# Side-chain edits in a minibinder against an ArsR-type domain protein

The target was an HTH arsR-type domain-containing protein from Actinomycetes.

Target sequence: MDMGDTRSTLHGMRALAHPLRMRILSLVTDRAMSAAEVARELGDSQPNISYHLRKLADAGLVEIVEEVPIRGGIAKRYRHIPPAVAAPREPGDSDQLLAEALAAGLGVRTARRKQGTSAETVTDAELWVDPQVWQDMVAHARELSLRLRDAAQPPMTPGTVRVSTTISMFEMDRC

Starting minibinder: MTDEEVLKELKEIFEEFQANIPQSVEEARARNTPQGERLVVFLHETRAFMEFLISYYEQKVKEEQ

The two are predicted to dock like this:
Amino acid sequence: MDMGDTRSTLHGMRALAHPLRMRILSLVTDRAMSAAEVARELGDSQPNISYHLRKLADAGLVEIVEEVPIRGGIAKRYRHIPPAVAAPREPGDSDQLLAEALAAGLGVRTARRKQGTSAETVTDAELWVDPQVWQDMVAHARELSLRLRDAAQPPMTPGTVRVSTTISMFEMDRC
Amino acid sequence: MTDEEVLKELKEIFEEFQANIPQSVEEARARNTPQGERLVVFLHETRAFMEFLISYYEQKVKEEQ
């Protein structure tokens, strides 16, 4: 395991885990905002908000999308850019770490598989499909995942069943 | 960092993240915009990734004992 990739992954996750930074991210998801604008909206100081915006930018969660002249200089306006649209290229093996984690989790959960049930499905495929078909299928899988998560109840809730679901869908290099 | 140190840090990060995600999801959905819904997806996918990483490092640490 590359320790540099692990440290970078932890840095990004810690940047996102901070409660004020999560609120900042939500605000700049809808529109670009400057540190001063965010500070006014949240009732916080501009220097504190500017610090947190820099932390989010370092983690690749926001970027400067415009610069606006103001009295005394330039105001930078930040916006959250979804990873699929504006994610910087990541070096190393973050994808490999995810793959290893999914495989380990699947193995552990499979040992707890309930016998004799009828509501199961398994899919494992490497395919060549039209890009529009691919985008549509990813959207369906995302909707499935969100619906299942939204329906989840606390462990051991009467009348529920414990289920395991793992979905990993990605485009591969052609060669 | 040792695998035990990574696992400890992952768990600390996850606890804080998990405590804040319900409010963040509610706020993002309340904006009723496509961008807000994309943030909701991103937050849930991030939580799932943290859960998988914790599971992975728990097993690695166990195997080292």
């Amino acid at each position: 395991m590359d320790m540099g990739d692990t440290r970078s992954t932890l840095h990004g996750m810690r940047a996102l885990a901070h409660p004020l930074r999560m609120r900042i991210l939500s605000l700049v998801t809808d529109r670009a905002m400057s540190a001063a604008e965010v500070a006014r909206e949240l009732g916080d100081s501009q220097p504190n908000i500017s610090y947190h915006l820099r932390k989010l930018a370092d983690a690749g969660l926001v970027e400067i999308v415009e610069e606006v002249p103001i009295r005394g200089g330039i105001a930078k306006r930040y916006r959250h850019i979804p990873p699929a649209v504006a994610a910087p290229r990541e070096p190393g093996d973050s994808d490999q770490l995810l793959a290893e984690a999914l495989a380990a989790g699947l193995g552990v959960r499979t040992a707890r598989r309930k016998q004799g049930t009828s509501a199961e499905t398994v899919t494992d495929a490497e395919l060549w499909v039209d890009p529009q078909v691919w985008q549509d299928m990813v959207a369906h899988a995302r909707e499935l995942s969100l619906r299942l998560r939204d329906a989840a109840q606390p462990p051991m809730t009467p009348g529920t069943v414990r289920v395991s679901t793992t979905i990993s869908m990605f485009e591969m290099d052609r060669c | 960092m040792t695998d035990e140190e990574v696992l400890k840090e992952l768990k600390e990060i996850f606890e804080e993240f998990q405590a804040n995600i319900p409010q963040s999801v509610e706020e993002a959905r309340a904006r009723n915009t496509p961008q807000g819904e994309r943030l909701v997806v991103f937050l849930h996918e991030t939580r799932a990734f943290m859960e998988f990483l914790i599971s992975y490092y728990e097993q690695k640490v166990k195997e080292e004992q």

All structures were computed, and every statement about binding rests on a prediction rather than a measurement.

## Round 1: H44K

The starting design served as the first baseline. H44K replaced a histidine in the binder's second helix that lay against target Leu146 and Arg149. In silico, the variant's affinity was on par with the baseline, and the edit was not kept.

Lys44 gave up those contacts for a salt bridge with target Asp150, while binder Arg47 no longer sat close to the like charge of target Arg149. The electrostatic gains may simply have offset the lost packing.

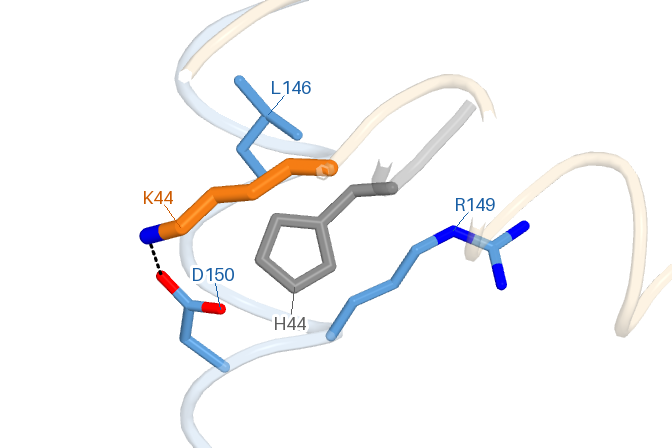
H44K beside target Leu146, Arg149 and Asp150, with the old side chain in gray, the new one in orange and target residues in blue. Only one of the repeated predictions is pictured each time, with dashes for its possible hydrogen bonds; the text counts only contacts that most of the models share.

## Round 2: R29S

R29S shortened an arginine in the binder's first helix that formed a salt bridge with target Asp150. Our calculations indicated that the edit was neutral toward complex formation, and the baseline stood.

Ser29 made no lasting contact with the target. The bridge therefore appeared dispensable, as ion pairs often are when water competes for both charges.

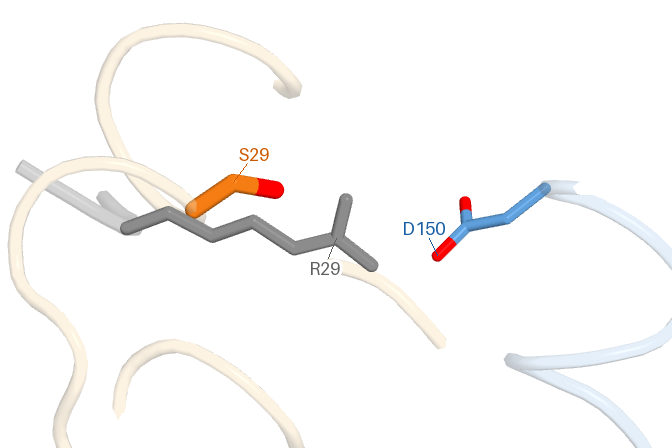
R29S shown with target Asp150.

## Round 3: I13D, Q35Y and F42T

In the binder's first helix, Ile13 rested on target Met13 and Arg14. In its second, Gln35 touched target Thr29, and Phe42 met target Leu16, Leu61 and Pro83. The variant carrying I13D, Q35Y and F42T was predicted to be a far worse binder than the baseline and was discarded.

The complex could not be modelled reliably, so the new contacts were unknown. Placing a charge against a methionine and removing an aromatic ring from a nonpolar patch were both plausible causes, but no single edit could be blamed.

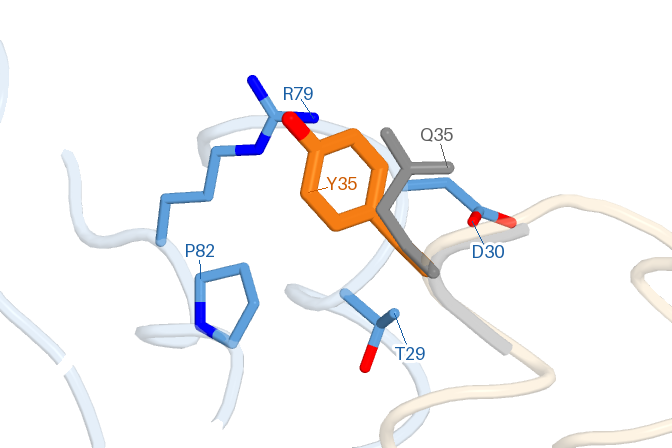
Q35Y shown with target Thr29, Asp30, Arg79 and Pro82.

## Round 4: R47D

R47D reversed the charge of a second-helix residue that lay against target Arg149, positive beside positive. Bearing this substitution, the binder was predicted to bind with essentially unchanged strength, and the edit was dropped.

The short Asp47 only grazed that arginine. Relief of the repulsion may have been balanced by lost packing, or the position may have mattered little.

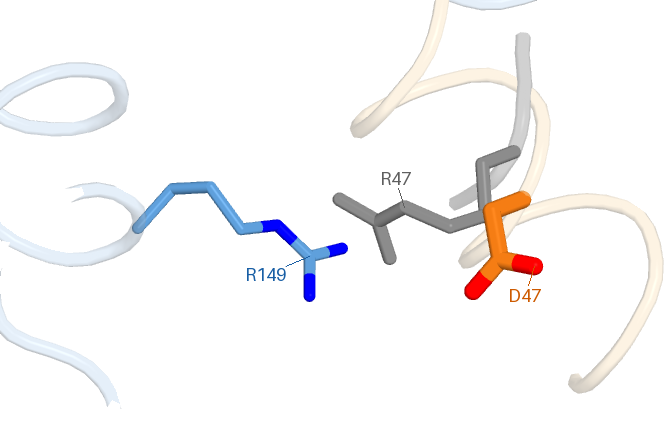
R47D shown with target Arg149.

## Round 5: F52T

F52T put a small, branched side chain in place of a second-helix phenylalanine that contacted target Ala101 and Leu102. Following this edit, predicted binding was enhanced, and the variant became the baseline.

Thr52 retained both partners, and binder Leu39 gained contact with target Thr29. The contacts did not clearly explain the improvement, although a smaller residue may have let the binder's helix settle more comfortably against the target's.

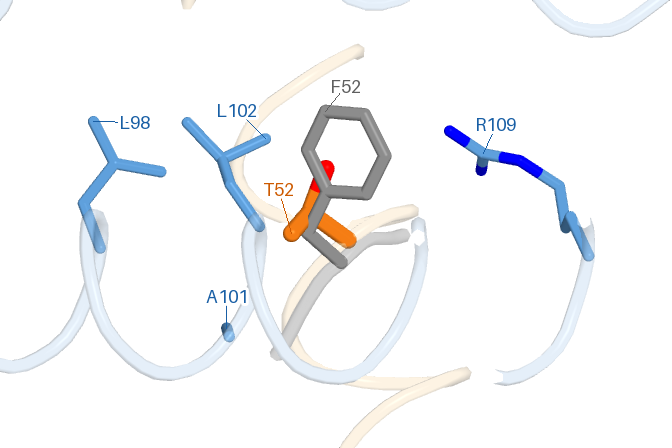
F52T shown with target Leu98, Ala101, Leu102 and Arg109.

## Round 6: A48G

A48G removed the methyl group of a second-helix alanine that had no consistent contact with the target. Swapping in glycine was expected to leave an about equally good binder, and the baseline was retained.

Gly48 only brushed target Arg149. Binder Arg47 lost its packing against that residue, and binder Gln59 lost contact with target Val108, which suggested that neither interaction contributed much.

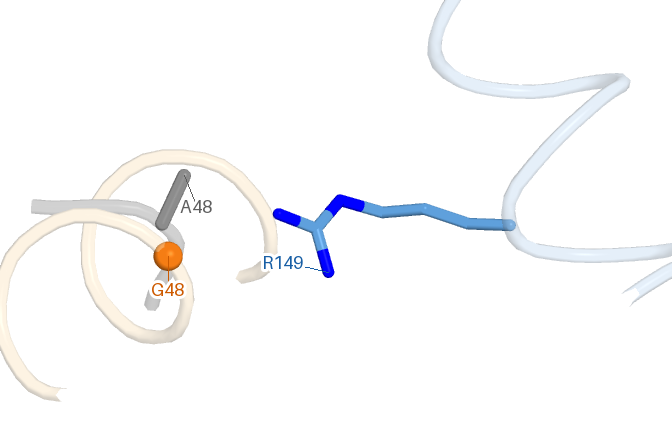
A48G shown with target Arg149.

## Round 7: L10N, R31V and L53W

Binder Leu10, in the first helix, met the target's own Leu10. Binder Arg31, at the end of that helix, hydrogen-bonded to the backbone of target Ser26 and paired with target Asp30, though it also lay near target Arg31. Binder Leu53, in the second helix, contacted target Met13 and Leu97. In silico, affinity after L10N, R31V and L53W declined sharply relative to the baseline, and the edits were rejected.

No trustworthy binding arrangement emerged. A polar group at a nonpolar contact, the loss of the arginine's polar bonds and crowding by tryptophan could each have contributed.

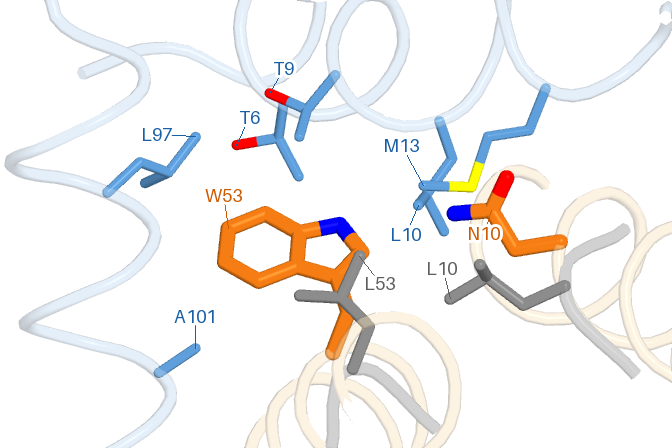
L53W and L10N shown with target Thr6, Thr9, Leu10, Met13, Leu97 and Ala101.

## Round 8: R47E

R47E placed a longer acid at binder position 47, where arginine again sat against the like charge of target Arg149. Our calculations indicated that the edit neither favored nor disfavored complex formation, and it was not adopted.

Glu47 reached far enough to form a salt bridge with that arginine. Since arginine, aspartate and glutamate all fared similarly, charge at this position appeared to have little influence.

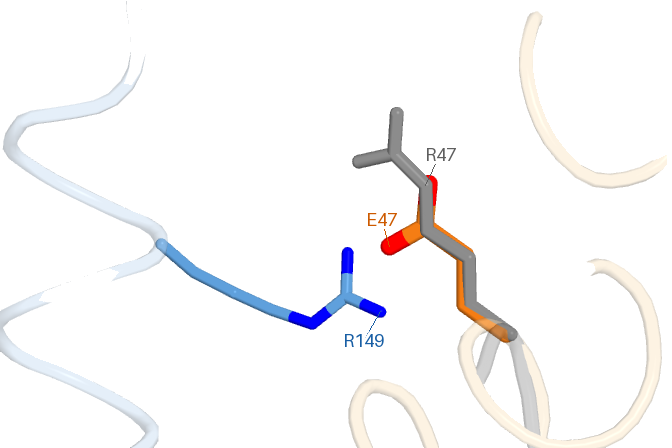
R47E shown with target Arg149.

## Round 9: L53F

L53F enlarged the second-helix leucine that lay against target Met13 and Leu97. The variant was predicted to be a worse binder than the baseline and was set aside.

Phe53 touched target Leu97, Leu98 and Ala101 but no longer Met13, which binder Leu10 now reached. The flat ring probably fitted this site less well than the branched leucine, so hydrophobicity alone did not seem sufficient.

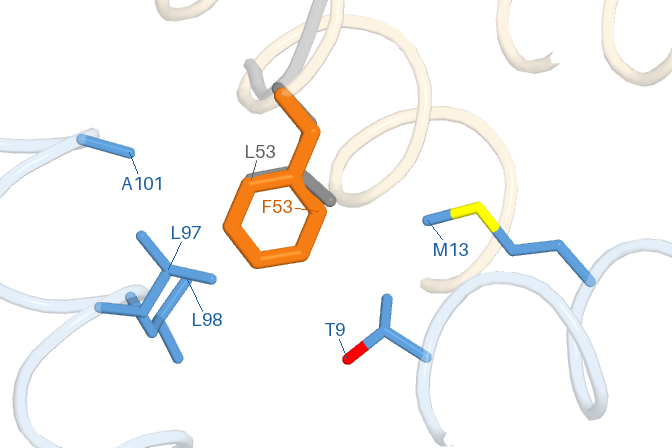
L53F shown with target Thr9, Met13, Leu97, Leu98 and Ala101.

## Round 10: E27K, R47E and L53T

Binder Glu27, in the first helix, made only marginal contact with target Arg23. Binder Arg47 lay beside target Arg149, and binder Leu53 spanned target Met13 and Leu97. Bearing E27K, R47E and L53T, the binder was predicted to bind less strongly, and the baseline was unchanged.

Lys27 brought a positive charge close to target Arg23, Glu47 paired with target Arg149, and Thr53 kept target Leu97 but lost Met13. Because R47E alone had been neutral, the new repulsion, the smaller side chain at position 53 or both were the likely causes.

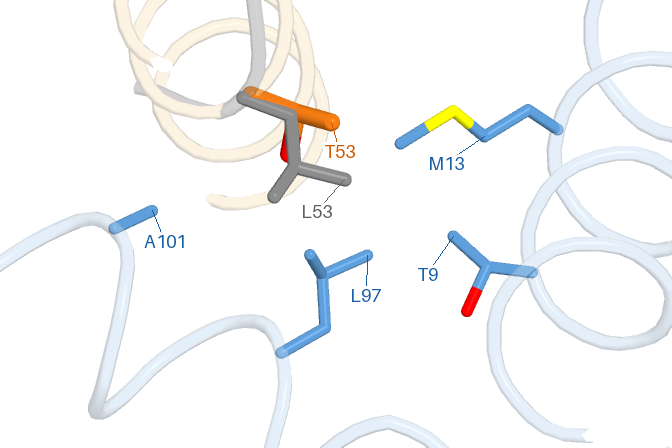
L53T shown with target Thr9, Met13, Leu97 and Ala101.

## Round 11: L39F

L39F introduced an aromatic ring early in the binder's second helix, where leucine touched target Ser26 and Thr29. Following the edit, modelled binding was enhanced, and this variant became the new baseline.

Phe39 kept those partners and extended to target Leu25 and the loop residue His80. Nearby, binder Arg38 hydrogen-bonded to the backbone of target Pro82, binder Phe42 reached the same proline, and binder Leu43 met target Met22. The ring apparently filled space between a target helix and loop that leucine had left open.

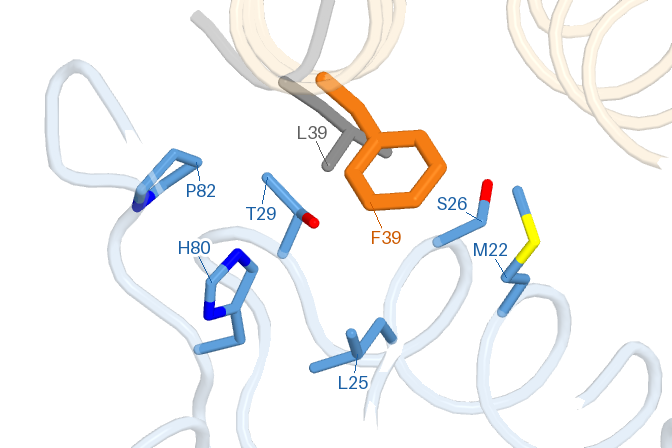
L39F shown with target Met22, Leu25, Ser26, Thr29, His80 and Pro82.

## Round 12: E16R, L53N and Y56K

Binder Glu16, in the first helix, rested on target Ala17. In the second helix, binder Leu53 contacted target Met13 and Leu97, and binder Tyr56 covered target Ala101 and Ala104. Swapping in E16R, L53N and Y56K was predicted to leave a much weaker binder, and none of the edits was kept.

The binder shifted on the target. Arg16 still touched target Ala17, but Asn53 had no stable partner and Lys56 moved to target Met3. Binder Asn20 also lost its hydrogen bond to the backbone of target Ala17. Making both 53 and 56 polar probably undermined a nonpolar anchor, although the edits were not separated.

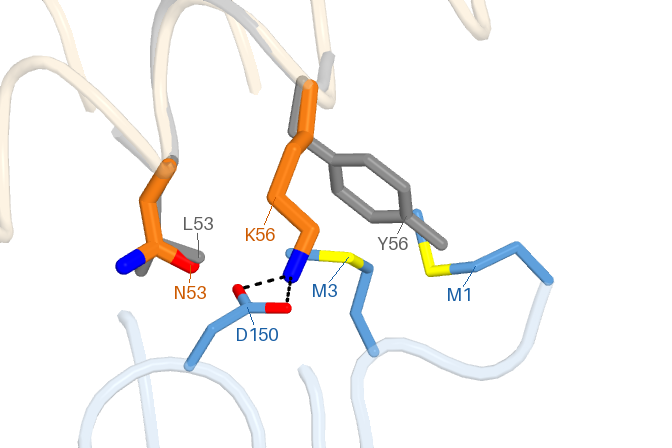
Y56K and L53N shown with target Met1, Met3 and Asp150, with the old binder overlaid on the new pose.

## Round 13: R38L, Y57F and Q59E

All three edits fell in the binder's second helix. Arg38 lay against target Pro82 and hydrogen-bonded to its backbone, Tyr57 hydrogen-bonded to target Thr6, and Gln59 touched target Val108. In silico, affinity with R38L, Y57F and Q59E improved over the baseline, and all three were carried forward.

Leu38 only skimmed target Pro82, Phe57 lightly touched target Met1, Thr6 and Leu97, and Glu59 had no persistent contact. Binder Glu9 gained packing against target Arg14. These contacts did not account for the gain, but the lost hydrogen bonds were evidently not essential.

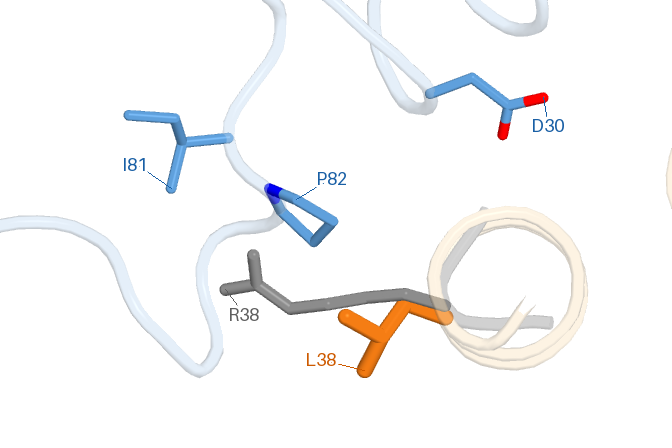
R38L shown with target Asp30, Ile81 and Pro82.

## Round 14: F39G

F39G removed the binder side chain that contacted target Leu25, Ser26, Thr29 and His80. Our calculations indicated that the edit strongly disfavored complex formation, so Phe39 was retained.

Gly39 scarcely reached target Ser26, and the neighboring binder Gln35 lost contact with target Thr29 and Asp30. The ordering of phenylalanine above leucine, with glycine far below phenylalanine, suggested that filling this site mattered. Glycine may also have loosened the helix.

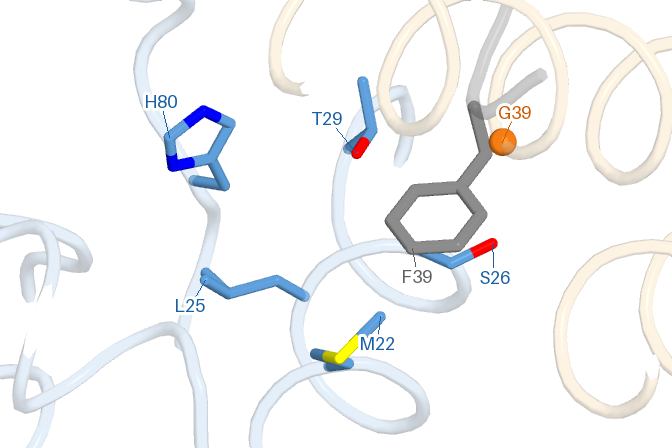
F39G shown with target Met22, Leu25, Ser26, Thr29 and His80.

## Round 15: I21M, F42Y and H44K

Binder Ile21, in the first helix, had slight contact with target Met22. In the second helix, binder Phe42 met target Leu16, Leu25, His80 and Pro83, and binder His44 lay against target Leu146 and Arg149. The variant with I21M, F42Y and H44K was predicted to be a better binder than the baseline and replaced it.

Met21 remained peripheral, and Tyr42 exchanged target Leu25 for Pro82. Lys44 formed a salt bridge with target Asp150 while keeping contact with Leu146, which it had not done in round 1. Binder Asn20 regained the hydrogen bond to target Ala17 that it had lost in round 13, and binder Ser24 reached target Met22. H44K alone had been neutral on an earlier baseline, and the gain could not be assigned to any one edit.

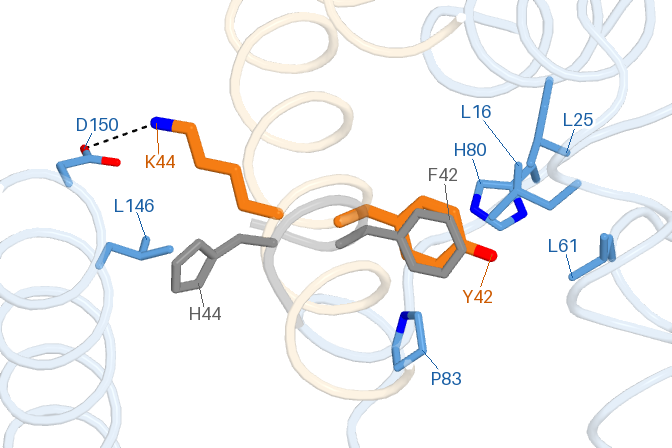
F42Y and H44K shown with target Leu16, Leu25, Leu61, His80, Pro83, Leu146 and Asp150.

## Round 16: A48G

A48G was applied to the current baseline, in which binder Ala48 now rested against target Arg149. Bearing this substitution, the binder was predicted to bind with about the same strength, and alanine was kept.

Gly48 made only glancing contact with the arginine. As in round 6, the methyl group seemed to add little.

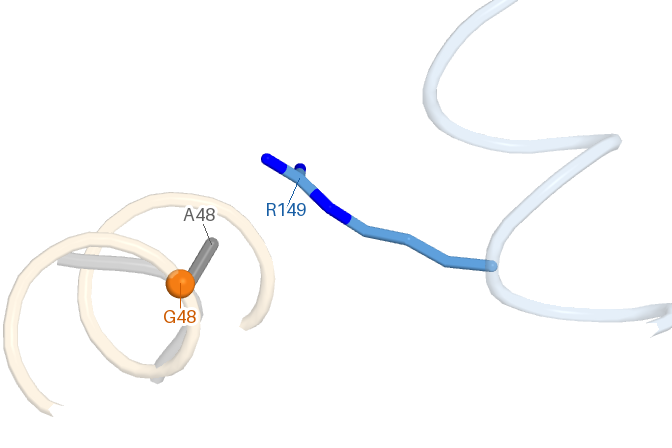
A48G shown with target Arg149.

## Final design

The best design was the round 15 variant, which carried I21M, R38L, L39F, F42Y, H44K, F52T, Y57F and Q59E. It was predicted to bind far better than the starting design, and its interface was modelled with confidence.

Final sequence: MTDEEVLKELKEIFEEFQANMPQSVEEARARNTPQGELFVVYLKETRAFMETLISYFEEKVKEEQ

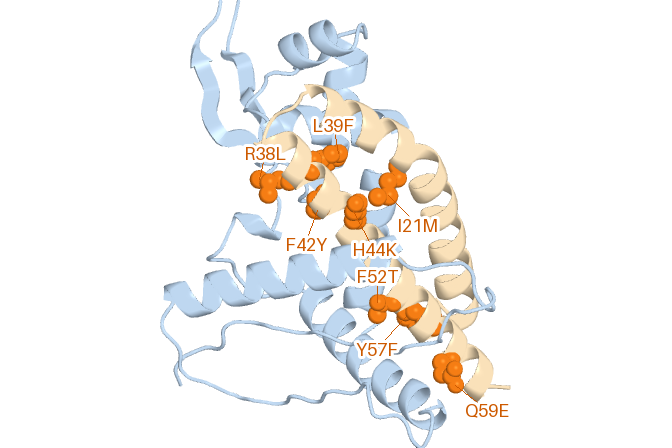
The whole final complex, with the target in pale blue, the binder in pale orange and side chains that differ from the start as orange spheres.

## What the predictions favored for this target

The predictions favored nonpolar side chains sized to their sites, with the clearest evidence along the binder's second helix. Position 39 called for a large ring against target Leu25, Ser26 and Thr29. Position 52 did better with threonine than phenylalanine opposite target Ala101. Position 53 did best with leucine against target Met13 and Leu97, and every variant that replaced it was predicted to bind worse, although only phenylalanine was tested alone.

Edits made in combination gave weaker support for an aromatic residue at binder position 42, beside target Leu16 and the His80 to Pro83 stretch, and for keeping binder Leu10, Ile13 and Tyr56 on their largely nonpolar patches. Binder Phe17 and Phe49 also sat on the surface around target Met13, Leu16 and Met22 but were never varied.

Polar contacts in the final model included binder Glu9 with target Arg14, binder Arg31 with target Asp30, and binder Glu45 with target Arg142, none of them tested in isolation. Single edits that made or broke salt bridges to target Arg149 or Asp150 left predicted binding about the same. The predictions argued chiefly against emptying position 39, resizing position 53, and putting polar or charged side chains into the nonpolar center of the interface.